The target was a DUF4325 domain-containing protein, possibly a single domain of a larger chain. Its site was a mostly helical surface with adjoining loops, and the binder was a 123-residue nanobody (VHH).

Target sequence: MQDLKIKEIVGDKCTGYNEGKRLFTILDSFLSKGISANVDMDGVVFASSSFFNAAFGELVLKYDIPFLRERLKFDKLSNKDKFLLSKSISLAKKVKEESTSDFSKATPASI

Starting nanobody: QVQLVESGGGLVQAGGSLRLSCAASGFIFSANAMGWYRQAPGKEREFVAAIGRYGSNTYYADSVKGRFTISRDNAKNTVYLQMNSLKPEDTAVYYCAVMILSLSYRPGKKMYWGQGTQVTVSS

Predicted structure:
């Protein structure tokens, strides 16, 4: 299991998309090999919904939930961080569940 | 990267059956919904069927409902379309498709297509 100290990777303020994407890339590099990771938020003073969507919402889109639940752990989340993370996961799950019906609504693409 | 390769098309008489296959690579197959579209000469590409990542959630165009069955085998990274009671109106190039989702950058849905397989139904 890889222990990832988020403050050391993206800094103490996770303000947006770029920080989230950097973390996603690192997590994806481990998860794609079946390697588990612990996300340690110690020392992070601010994290945005954009950060959580780009890092973890995108992982939910890419991977199966049981796979992520087994391999992705979190430590030192504030109550606000837990709330934002939960919202990002819920949104990604909803979007993913709706994608099958969305096929019938997709605009035809030119060949 | 994303590759979808259809097979199983051909010439068949009306009332007959065909089974199309689509081998997929370049993405995590078991995490994505899959679908089939078709395009007849002189017409726009139209939706045929879709299947969710676990195989139980399916959708069909009204024109094929009850005659076509979509299925998938996640161990083989393959989606299938069983086409029964074929009609001349089913004559088309059939395309396998995957919808890739994004939440953060360029949010939305991007559809990827195979090269297609020809199905011709003679009367």
């Amino acid at each position: 299991m890889q222990d990832l100290k988020i403050k050391e990777i993206v800094g103490d303020k996770c303000t947006g998309y770029n920080e989230g994407k950097r973390l996603f890339t690192i997590l994806d590099s481990f998860l794609s090999k079946g390697i588990s990771a612990n996300v340690d938020m110690d020392g992070v003073v601010f994290a945005s919904s954009s950060f959580f969507n780009a890092a973890f919402g995108e992982l939910v889109l890419k991977y199966d939930i049981p796979f992520l639940r087994e391999r992705l752990k979190f430590d030192k989340l504030s109550n606000k961080d837990k709330f934002l993370l939960s919202k990002s996961i819920s949104l990604a799950k909803k979007v993913k569940e709706e994608s099958t019906s969305d096929f019938s609504k997709a605009t035809p693409a030119s060949i | 990267q994303v590759q979808l390769v259809e097979s199983g098309g051909g010439l068949v008489q009306a009332g007959g059956s065909l089974r199309l296959s689509c081998a997929a690579s370049g993405f995590i197959f078991s995490a994505n919904a899959m679908g089939w579209y078709r395009q007849a000469p002189g017409k726009e590409r139209e939706f045929v069927a879709a299947i969710g990542r676990y195989g139980s959630n399916t959708y069909y165009a009204d024109s094929v409902k009850g005659r076509f069955t979509i299925s998938r085998d996640n161990a083989k990274n393959t989606v299938y379309l069983q086409m029964n009671s074929l009609k001349p109106e089913d004559t088309a190039v059939y395309y396998c498709a995957v919808m890739i989702l994004s939440l953060s950058y360029r949010p939305g849905k991007k559809m990827y297509w195979g090269q297609g397989t020809q199905v011709t139904v003679s009367s």

The site included Glu58, Leu61 and Lys62 of the target and a later stretch running from Lys96 to Ser104. Residues are numbered sequentially along each chain, not by an antibody scheme. All structures, and every gain, loss or tie described here, came from computation rather than measurement. Each round altered the parent, meaning the best design up to that point, and was compared with it.

Round 1 made K109R in CDR3, and the prediction was essentially unchanged. The starting nanobody could not be placed reliably on the target. In the variant, Arg109 lay against the target's Asp102 and formed a salt bridge with it, but this pairing brought no overall advantage. The starting design remained the parent.

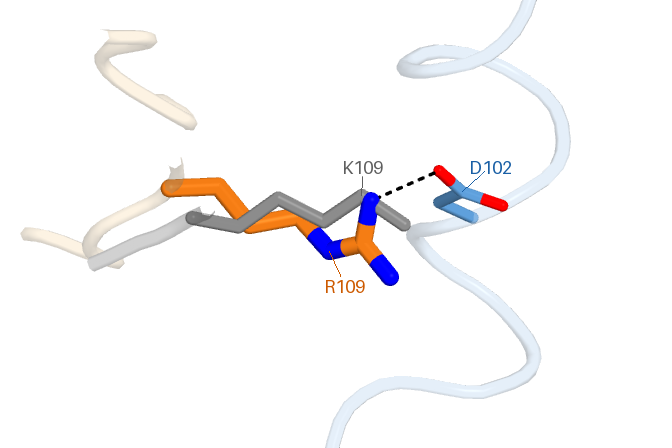
K109R beside the target's Asp102, with the old side chain in gray, the new one in orange and target residues in blue. Here and below, any dashes link polar atoms that lie close in one sampled model; some don't hold up in repeat predictions, and the text doesn't count them.

Round 2 combined L103P and P107S in CDR3, for a large predicted gain. The nanobody now had a defined pose, although neither new residue kept a steady contact with the target. Proline restricts the backbone, so removing one and introducing another may have reshaped the loop in a way that let other residues engage. The separate contributions were unknown, and both substitutions were carried forward.

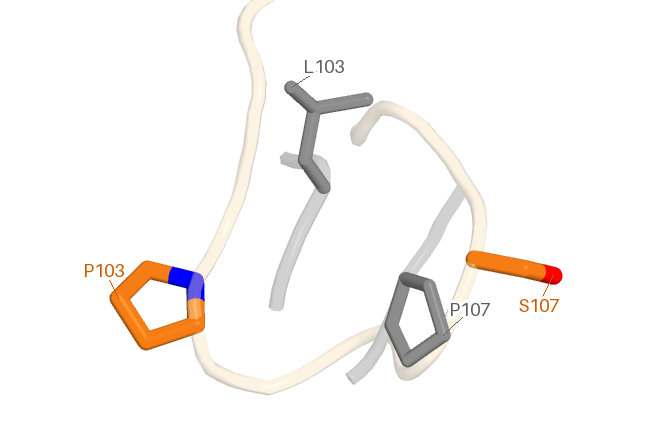
L103P and P107S, with the old binder overlaid on the new pose and no target residue near enough to draw.

In round 3, S56D in CDR2 came out far behind in the prediction. Ser56 had hydrogen-bonded to the target's Leu61 backbone and to Lys96, while resting against Lys62. With aspartate there was no dependable pose. A negative charge might seem suited to these lysines, but a carboxylate cannot donate a hydrogen bond as a hydroxyl does, which may have mattered more beside the target's backbone.

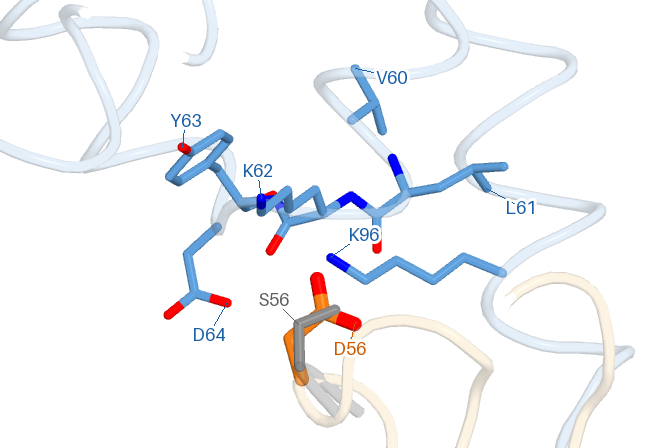
S56D overlaid on the earlier pose, among target residues including Leu61, Lys62, Asp64 and Lys96.

Round 4 tried I51L in CDR2, which was predicted to destabilize the complex severely. Ile51 had only grazed the target's Thr100, and that contact did not explain why the variant lacked a reliable placement. This position usually points into a nanobody's core, so even an isomer may have disturbed the support for CDR2.

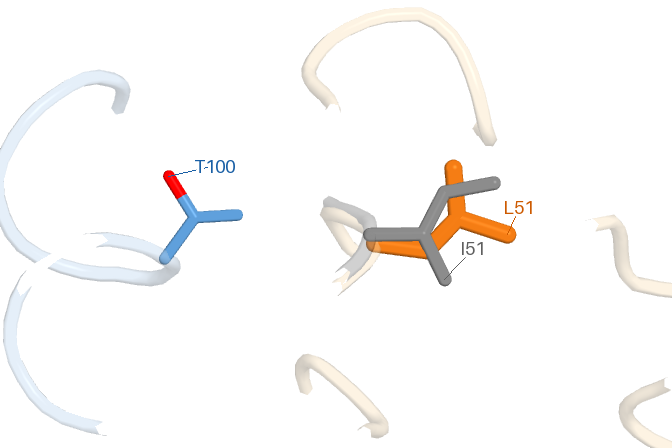
I51L near the target's Thr100.

Round 5 paired S56W in CDR2 with K109T in CDR3 and produced a large predicted loss. No convincing pose remained. Tryptophan replaced the small hydroxyl side chain that had sat by the target's Leu61, Lys62 and Lys96, while threonine removed a lysine that had lightly brushed the target's Asp102. Crowding by the indole ring was plausible, but either substitution could have contributed.

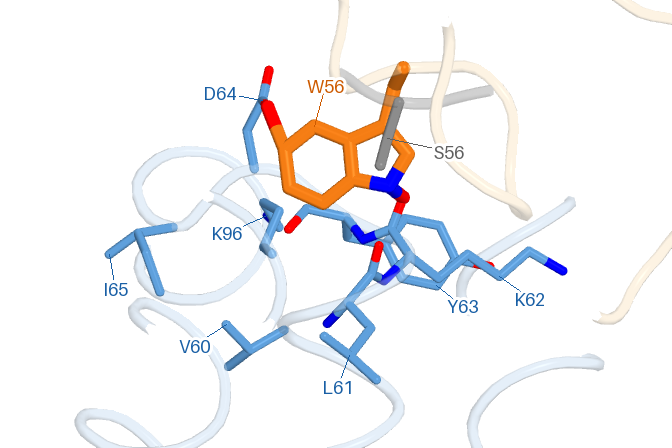
S56W with the target's Val60 to Ile65 and Lys96.

Y54F in CDR2 and M111L in CDR3, tested in round 6, fell far behind the parent in the prediction. Tyr54 had hydrogen-bonded to the target's Glu58 and lain across Glu58, Leu61 and Lys62, and Met111 had rested on the target's Phe103. The variant had no settled pose. Phenylalanine lacks the hydroxyl and leucine is shorter and branched, so both ends of the interface may have suffered.

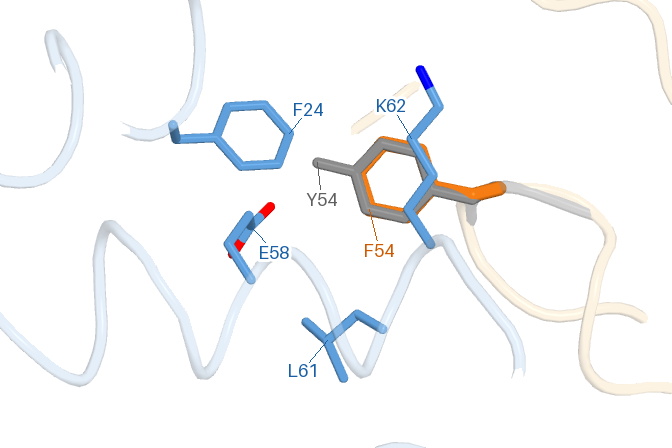
Y54F overlaid on the earlier pose, with the target's Phe24, Glu58, Leu61 and Lys62.

Round 7 introduced R53S and S56T in CDR2, giving a predicted loss. Arg53 had formed a salt bridge with the target's Glu58, whereas Ser53 only skimmed the target's Lys96, and Thr56 held no lasting contact. The pose shifted. The binder's Ile28 and Ala31 met the target's Tyr63, and its Ser30 hydrogen-bonded to the target's Asp64. In exchange, the binder's Tyr54 left Glu58 and its Ala33 left the target's Ser99.

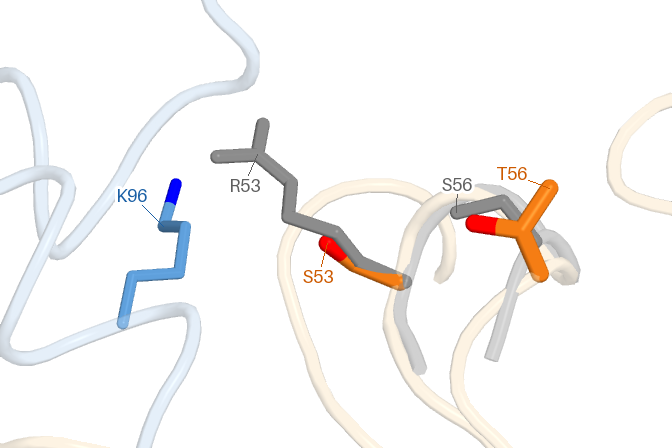
R53S and S56T near the target's Lys96, with the old binder overlaid on the new pose.

Round 8 made S56T alone, and it came out ahead in the prediction. Thr56 kept the hydrogen bond to the target's Leu61 backbone and the contact with Lys62. It gave up the bond to Lys96 but added one to the Lys62 backbone. Threonine retains the hydroxyl, and its extra methyl group may have helped orient it. This result also pointed to R53S as the likely source of the loss in round 7. The S56T variant became the parent.

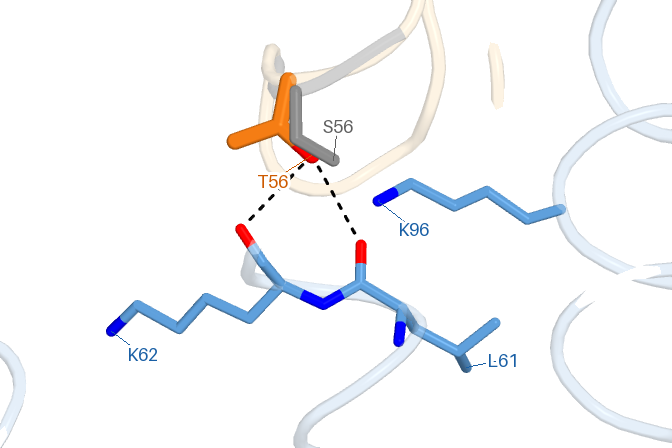
S56T with the target's Leu61, Lys62 and Lys96.

In round 9, M34L in CDR1 and I51S in CDR2 together brought a steep predicted loss. Met34 and Ile51 had made only marginal contact with the target's Phe103 and Thr100, respectively, yet the variant could not be positioned with confidence. Both residues typically face the nanobody's interior, so altered core packing seemed a likelier cause than lost contacts.

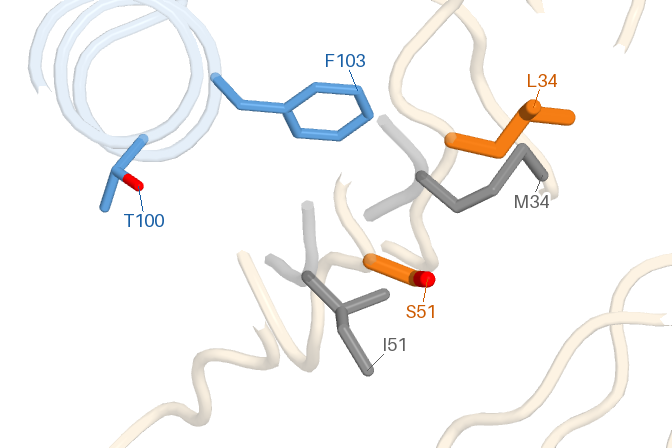
M34L and I51S with the target's Thr100 and Phe103.

Round 10 tested G52S in CDR2, and it was predicted to destabilize the complex strongly. Gly52 had just reached the target's Ser99 and Thr100, and serine left the pose unresolved. There may have been no room for a side chain, or the loop may have needed glycine's backbone freedom.

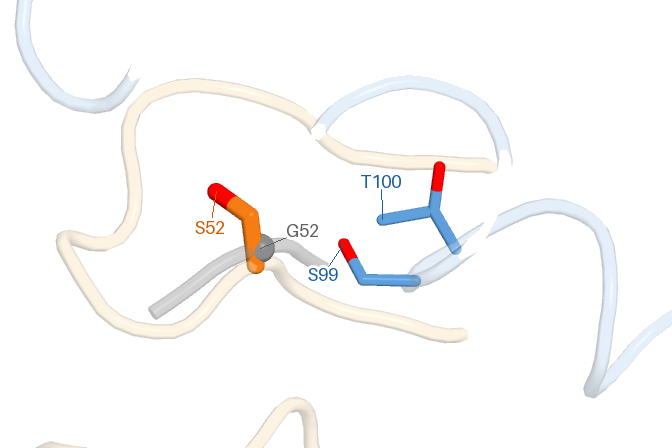
G52S beside the target's Ser99 and Thr100.

For round 11, N57H in CDR2 was joined by M111F in CDR3, and the pair came out behind in the prediction. His57 still touched the target's Lys96 and added contact and a hydrogen bond with Thr100, but lost the bond Asn57 had made to the Lys96 backbone. Phe111 extended from the target's Phe103 to Ala106 and Pro108, and the binder's Tyr37 also reached Pro108. Meanwhile, the binder's Thr56 lost its bond to the target's Leu61 backbone. The wider contact apparently did not compensate for the lost backbone bonds.

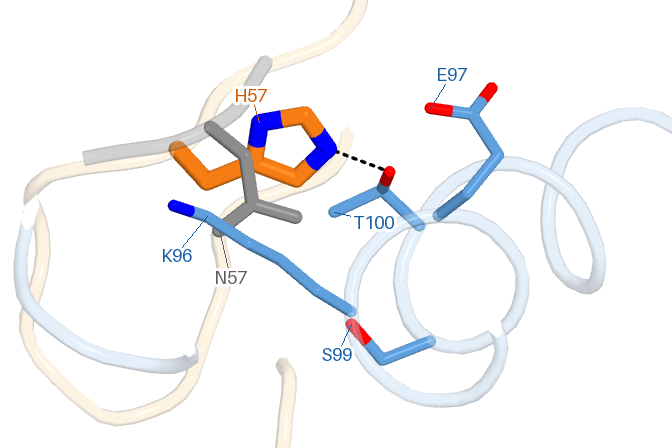
N57H with the target's Lys96, Glu97, Ser99 and Thr100.

Round 12 made M99L in CDR3, with a large predicted loss. Leucine touched the target's Asp102 and Phe103 just as methionine had, so the contacts did not account for the result. Methionine's flexible, unbranched chain may simply have fitted the aromatic ring better.

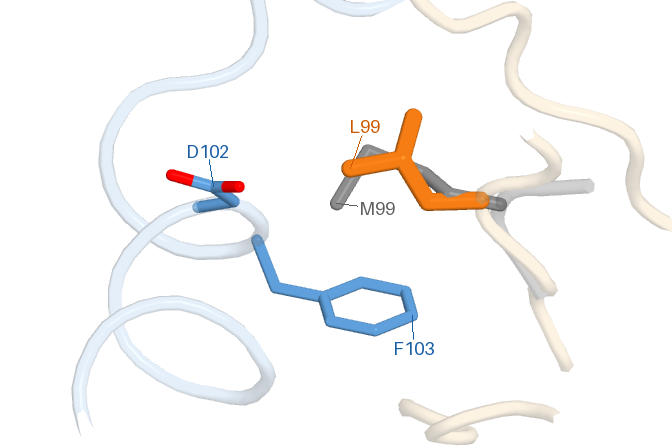
M99L against the target's Asp102 and Phe103.

Round 13 combined Y59F in CDR2 with K109R in CDR3 and finished behind the parent in the prediction. Phe59 kept tyrosine's contacts with the target's Thr100 and Ser104 but lost Ser101. Arg109 preserved the salt bridge that Lys109 made to the target's Asp102 in this parent, and also lay against that residue. K109R had been neutral in round 1, but in a design without a defined pose, so the loss could not be assigned to Y59F.

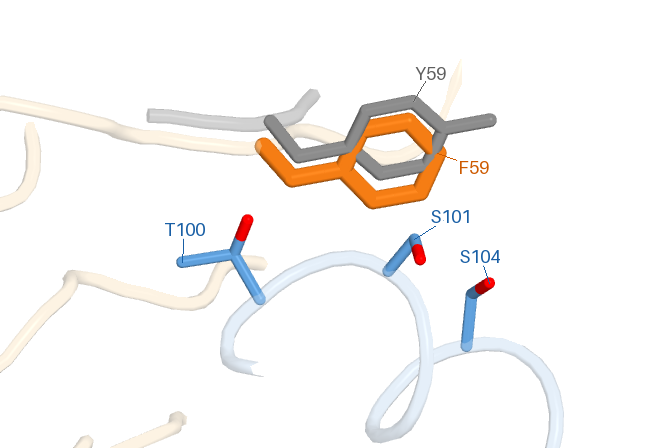
Y59F with the target's Thr100, Ser101 and Ser104.

A50Q and Y54D, both in CDR2, made up round 14 and were predicted to destabilize the complex greatly. No reliable pose was found. Ala50 had fitted against the target's Thr100 and Phe103, where glutamine may have been too large. Asp54 removed the ring that had covered the target's Leu61 and Lys62, and would have put a negative charge near Glu58. Either could have been responsible.

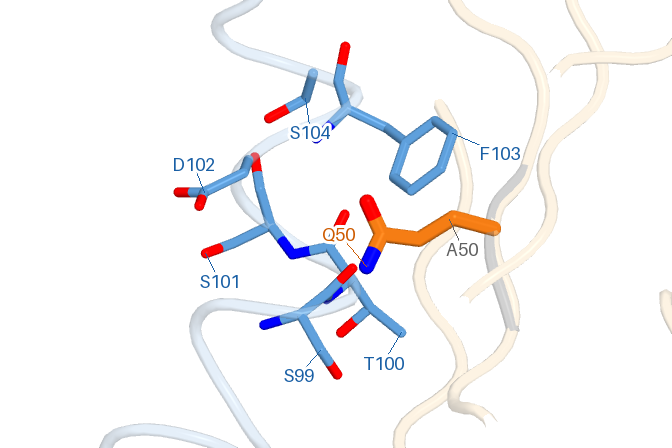
A50Q overlaid on the earlier pose, with the target's Ser99 to Ser104.

Round 15 brought together R53Y in CDR2 and M99I in CDR3, for a heavy predicted loss. Ile99 still met the target's Asp102 and Phe103, but Tyr53 leaned on the target's Lys96 in place of the salt bridge to Glu58. The pose moved, bringing the binder's Ile28 and Ala31 onto the target's Tyr63 and breaking the bond from its Tyr54 to Glu58. The binder's Ala33 slid from the target's Ser99 to Thr100, which its Ala50 no longer touched. The resemblance to round 7 suggested that Arg53 helped hold the pose.

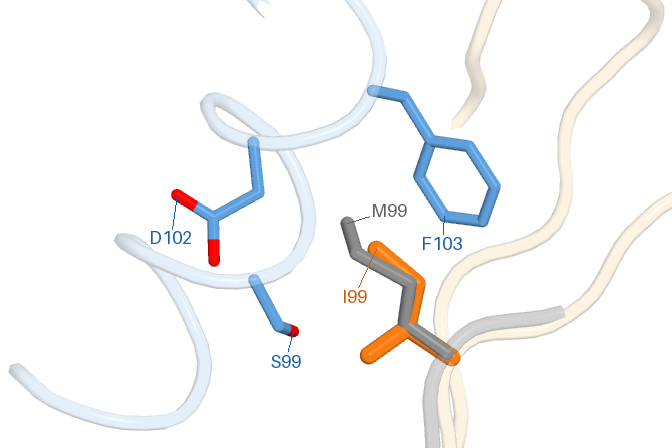
M99I with the target's Ser99, Asp102 and Phe103, the old binder overlaid on the new pose.

In round 16, A50S in CDR2 with M99Y in CDR3 ended far behind in the prediction. Ser50 kept alanine's contacts and added a hydrogen bond to the target's Thr100 backbone. Tyr99 reached the target's Ala106 as well as Asp102 and Phe103, and the binder's Tyr37 met the target's Pro108. These additions did not explain the loss, though it was consistent with a close fit around the target's Phe103 that tolerated little change.

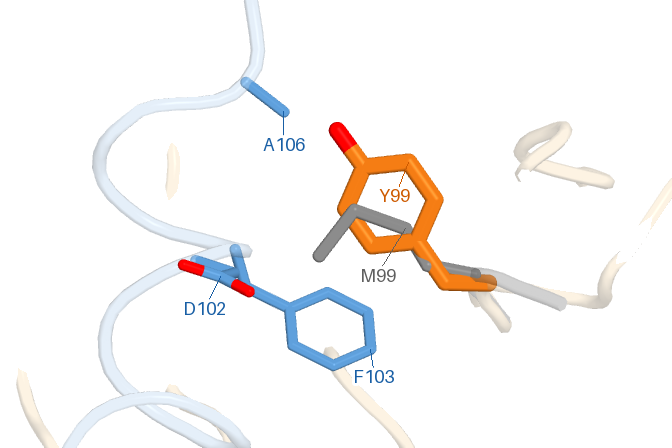
M99Y with the target's Asp102, Phe103 and Ala106.

Round 17 paired Y59N in CDR2 with Y105G in CDR3, and this was predicted to stabilize the complex. Asn59 retained contact with the target's Thr100 but gave up Ser101 and Ser104, and binder position 105 had no persistent contact before or after. The contacts offered no explanation. A smaller polar residue may have suited the hydroxyl-rich surface, or glycine may have relaxed CDR3. Both substitutions passed into the new parent.

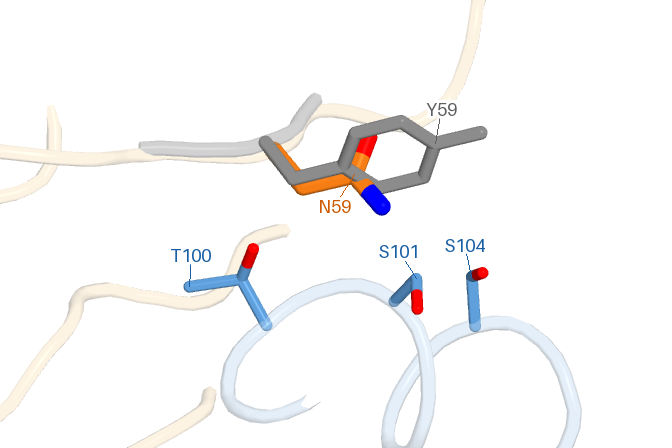
Y59N with the target's Thr100, Ser101 and Ser104.

Round 18 made G52R and Y54I in CDR2, and the result was a large predicted loss. The variant had no trustworthy pose. Arginine placed a long side chain where glycine had skirted the target's Ser99 and Thr100 and where even serine had been unfavorable. Isoleucine could not reproduce the hydrogen bond from the binder's Tyr54 to the target's Glu58.

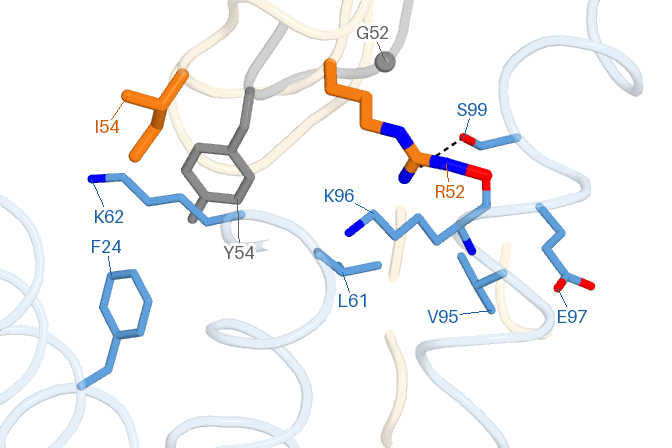
G52R and Y54I among target residues including Phe24, Leu61, Lys62, Lys96 and Ser99.

The best design overall came from round 17 and carried S56T, Y59N, L103P, Y105G and P107S. It came out far ahead of the start in the prediction, with a moderately confident modelled interface.

Final nanobody: QVQLVESGGGLVQAGGSLRLSCAASGFIFSANAMGWYRQAPGKEREFVAAIGRYGTNTNYADSVKGRFTISRDNAKNTVYLQMNSLKPEDTAVYYCAVMILSPSGRSGKKMYWGQGTQVTVSS

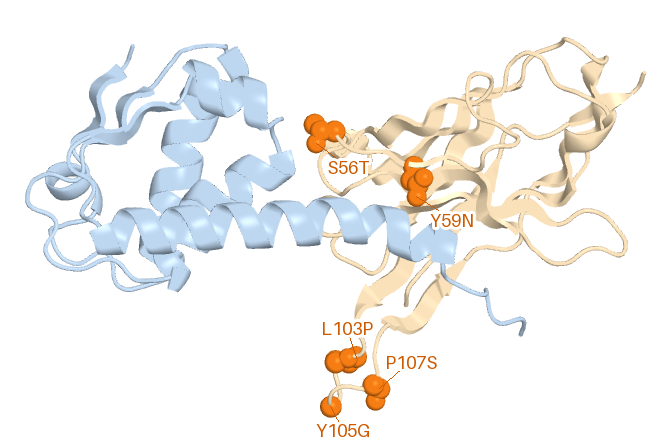
The final complex, with the target in pale blue, the binder in pale orange and side chains that differ from the start as orange spheres.

The predictions favored a binder that held two patches. At the target's Glu58, Leu61 and Lys62, they favored a positive Arg53 to pair with the glutamate, Tyr54 to supply both a ring and a hydrogen bond, and a small hydroxyl residue at 56, preferably threonine, to bond with the backbone. The binder's Asn57 linked this region to the target's Lys96 backbone and Ser99.

At the second patch, the target's Phe103 was surrounded by the binder's small Ala33 and Ala50, aromatic Tyr37 and Phe47, and flexible Met99 and Met111, with Tyr37 also bonding to its backbone. The binder's Lys109 paired with the target's Asp102, and its Asn59 touched the target's Thr100. Pro103 with Ser107, and Gly105 alongside Asn59, were favored as pairs, although those CDR3 residues made no steady contact.

The predictions argued against a side chain at binder position 52, an acid at 56, or replacing Ile51 or Met99, even with leucine. Variants that lost Arg53 or Tyr54, or enlarged Ala50, also fell behind, though always with a second substitution present. Extra bulk reaching toward the target's Ala106 and Pro108 brought no predicted benefit in the combinations tried.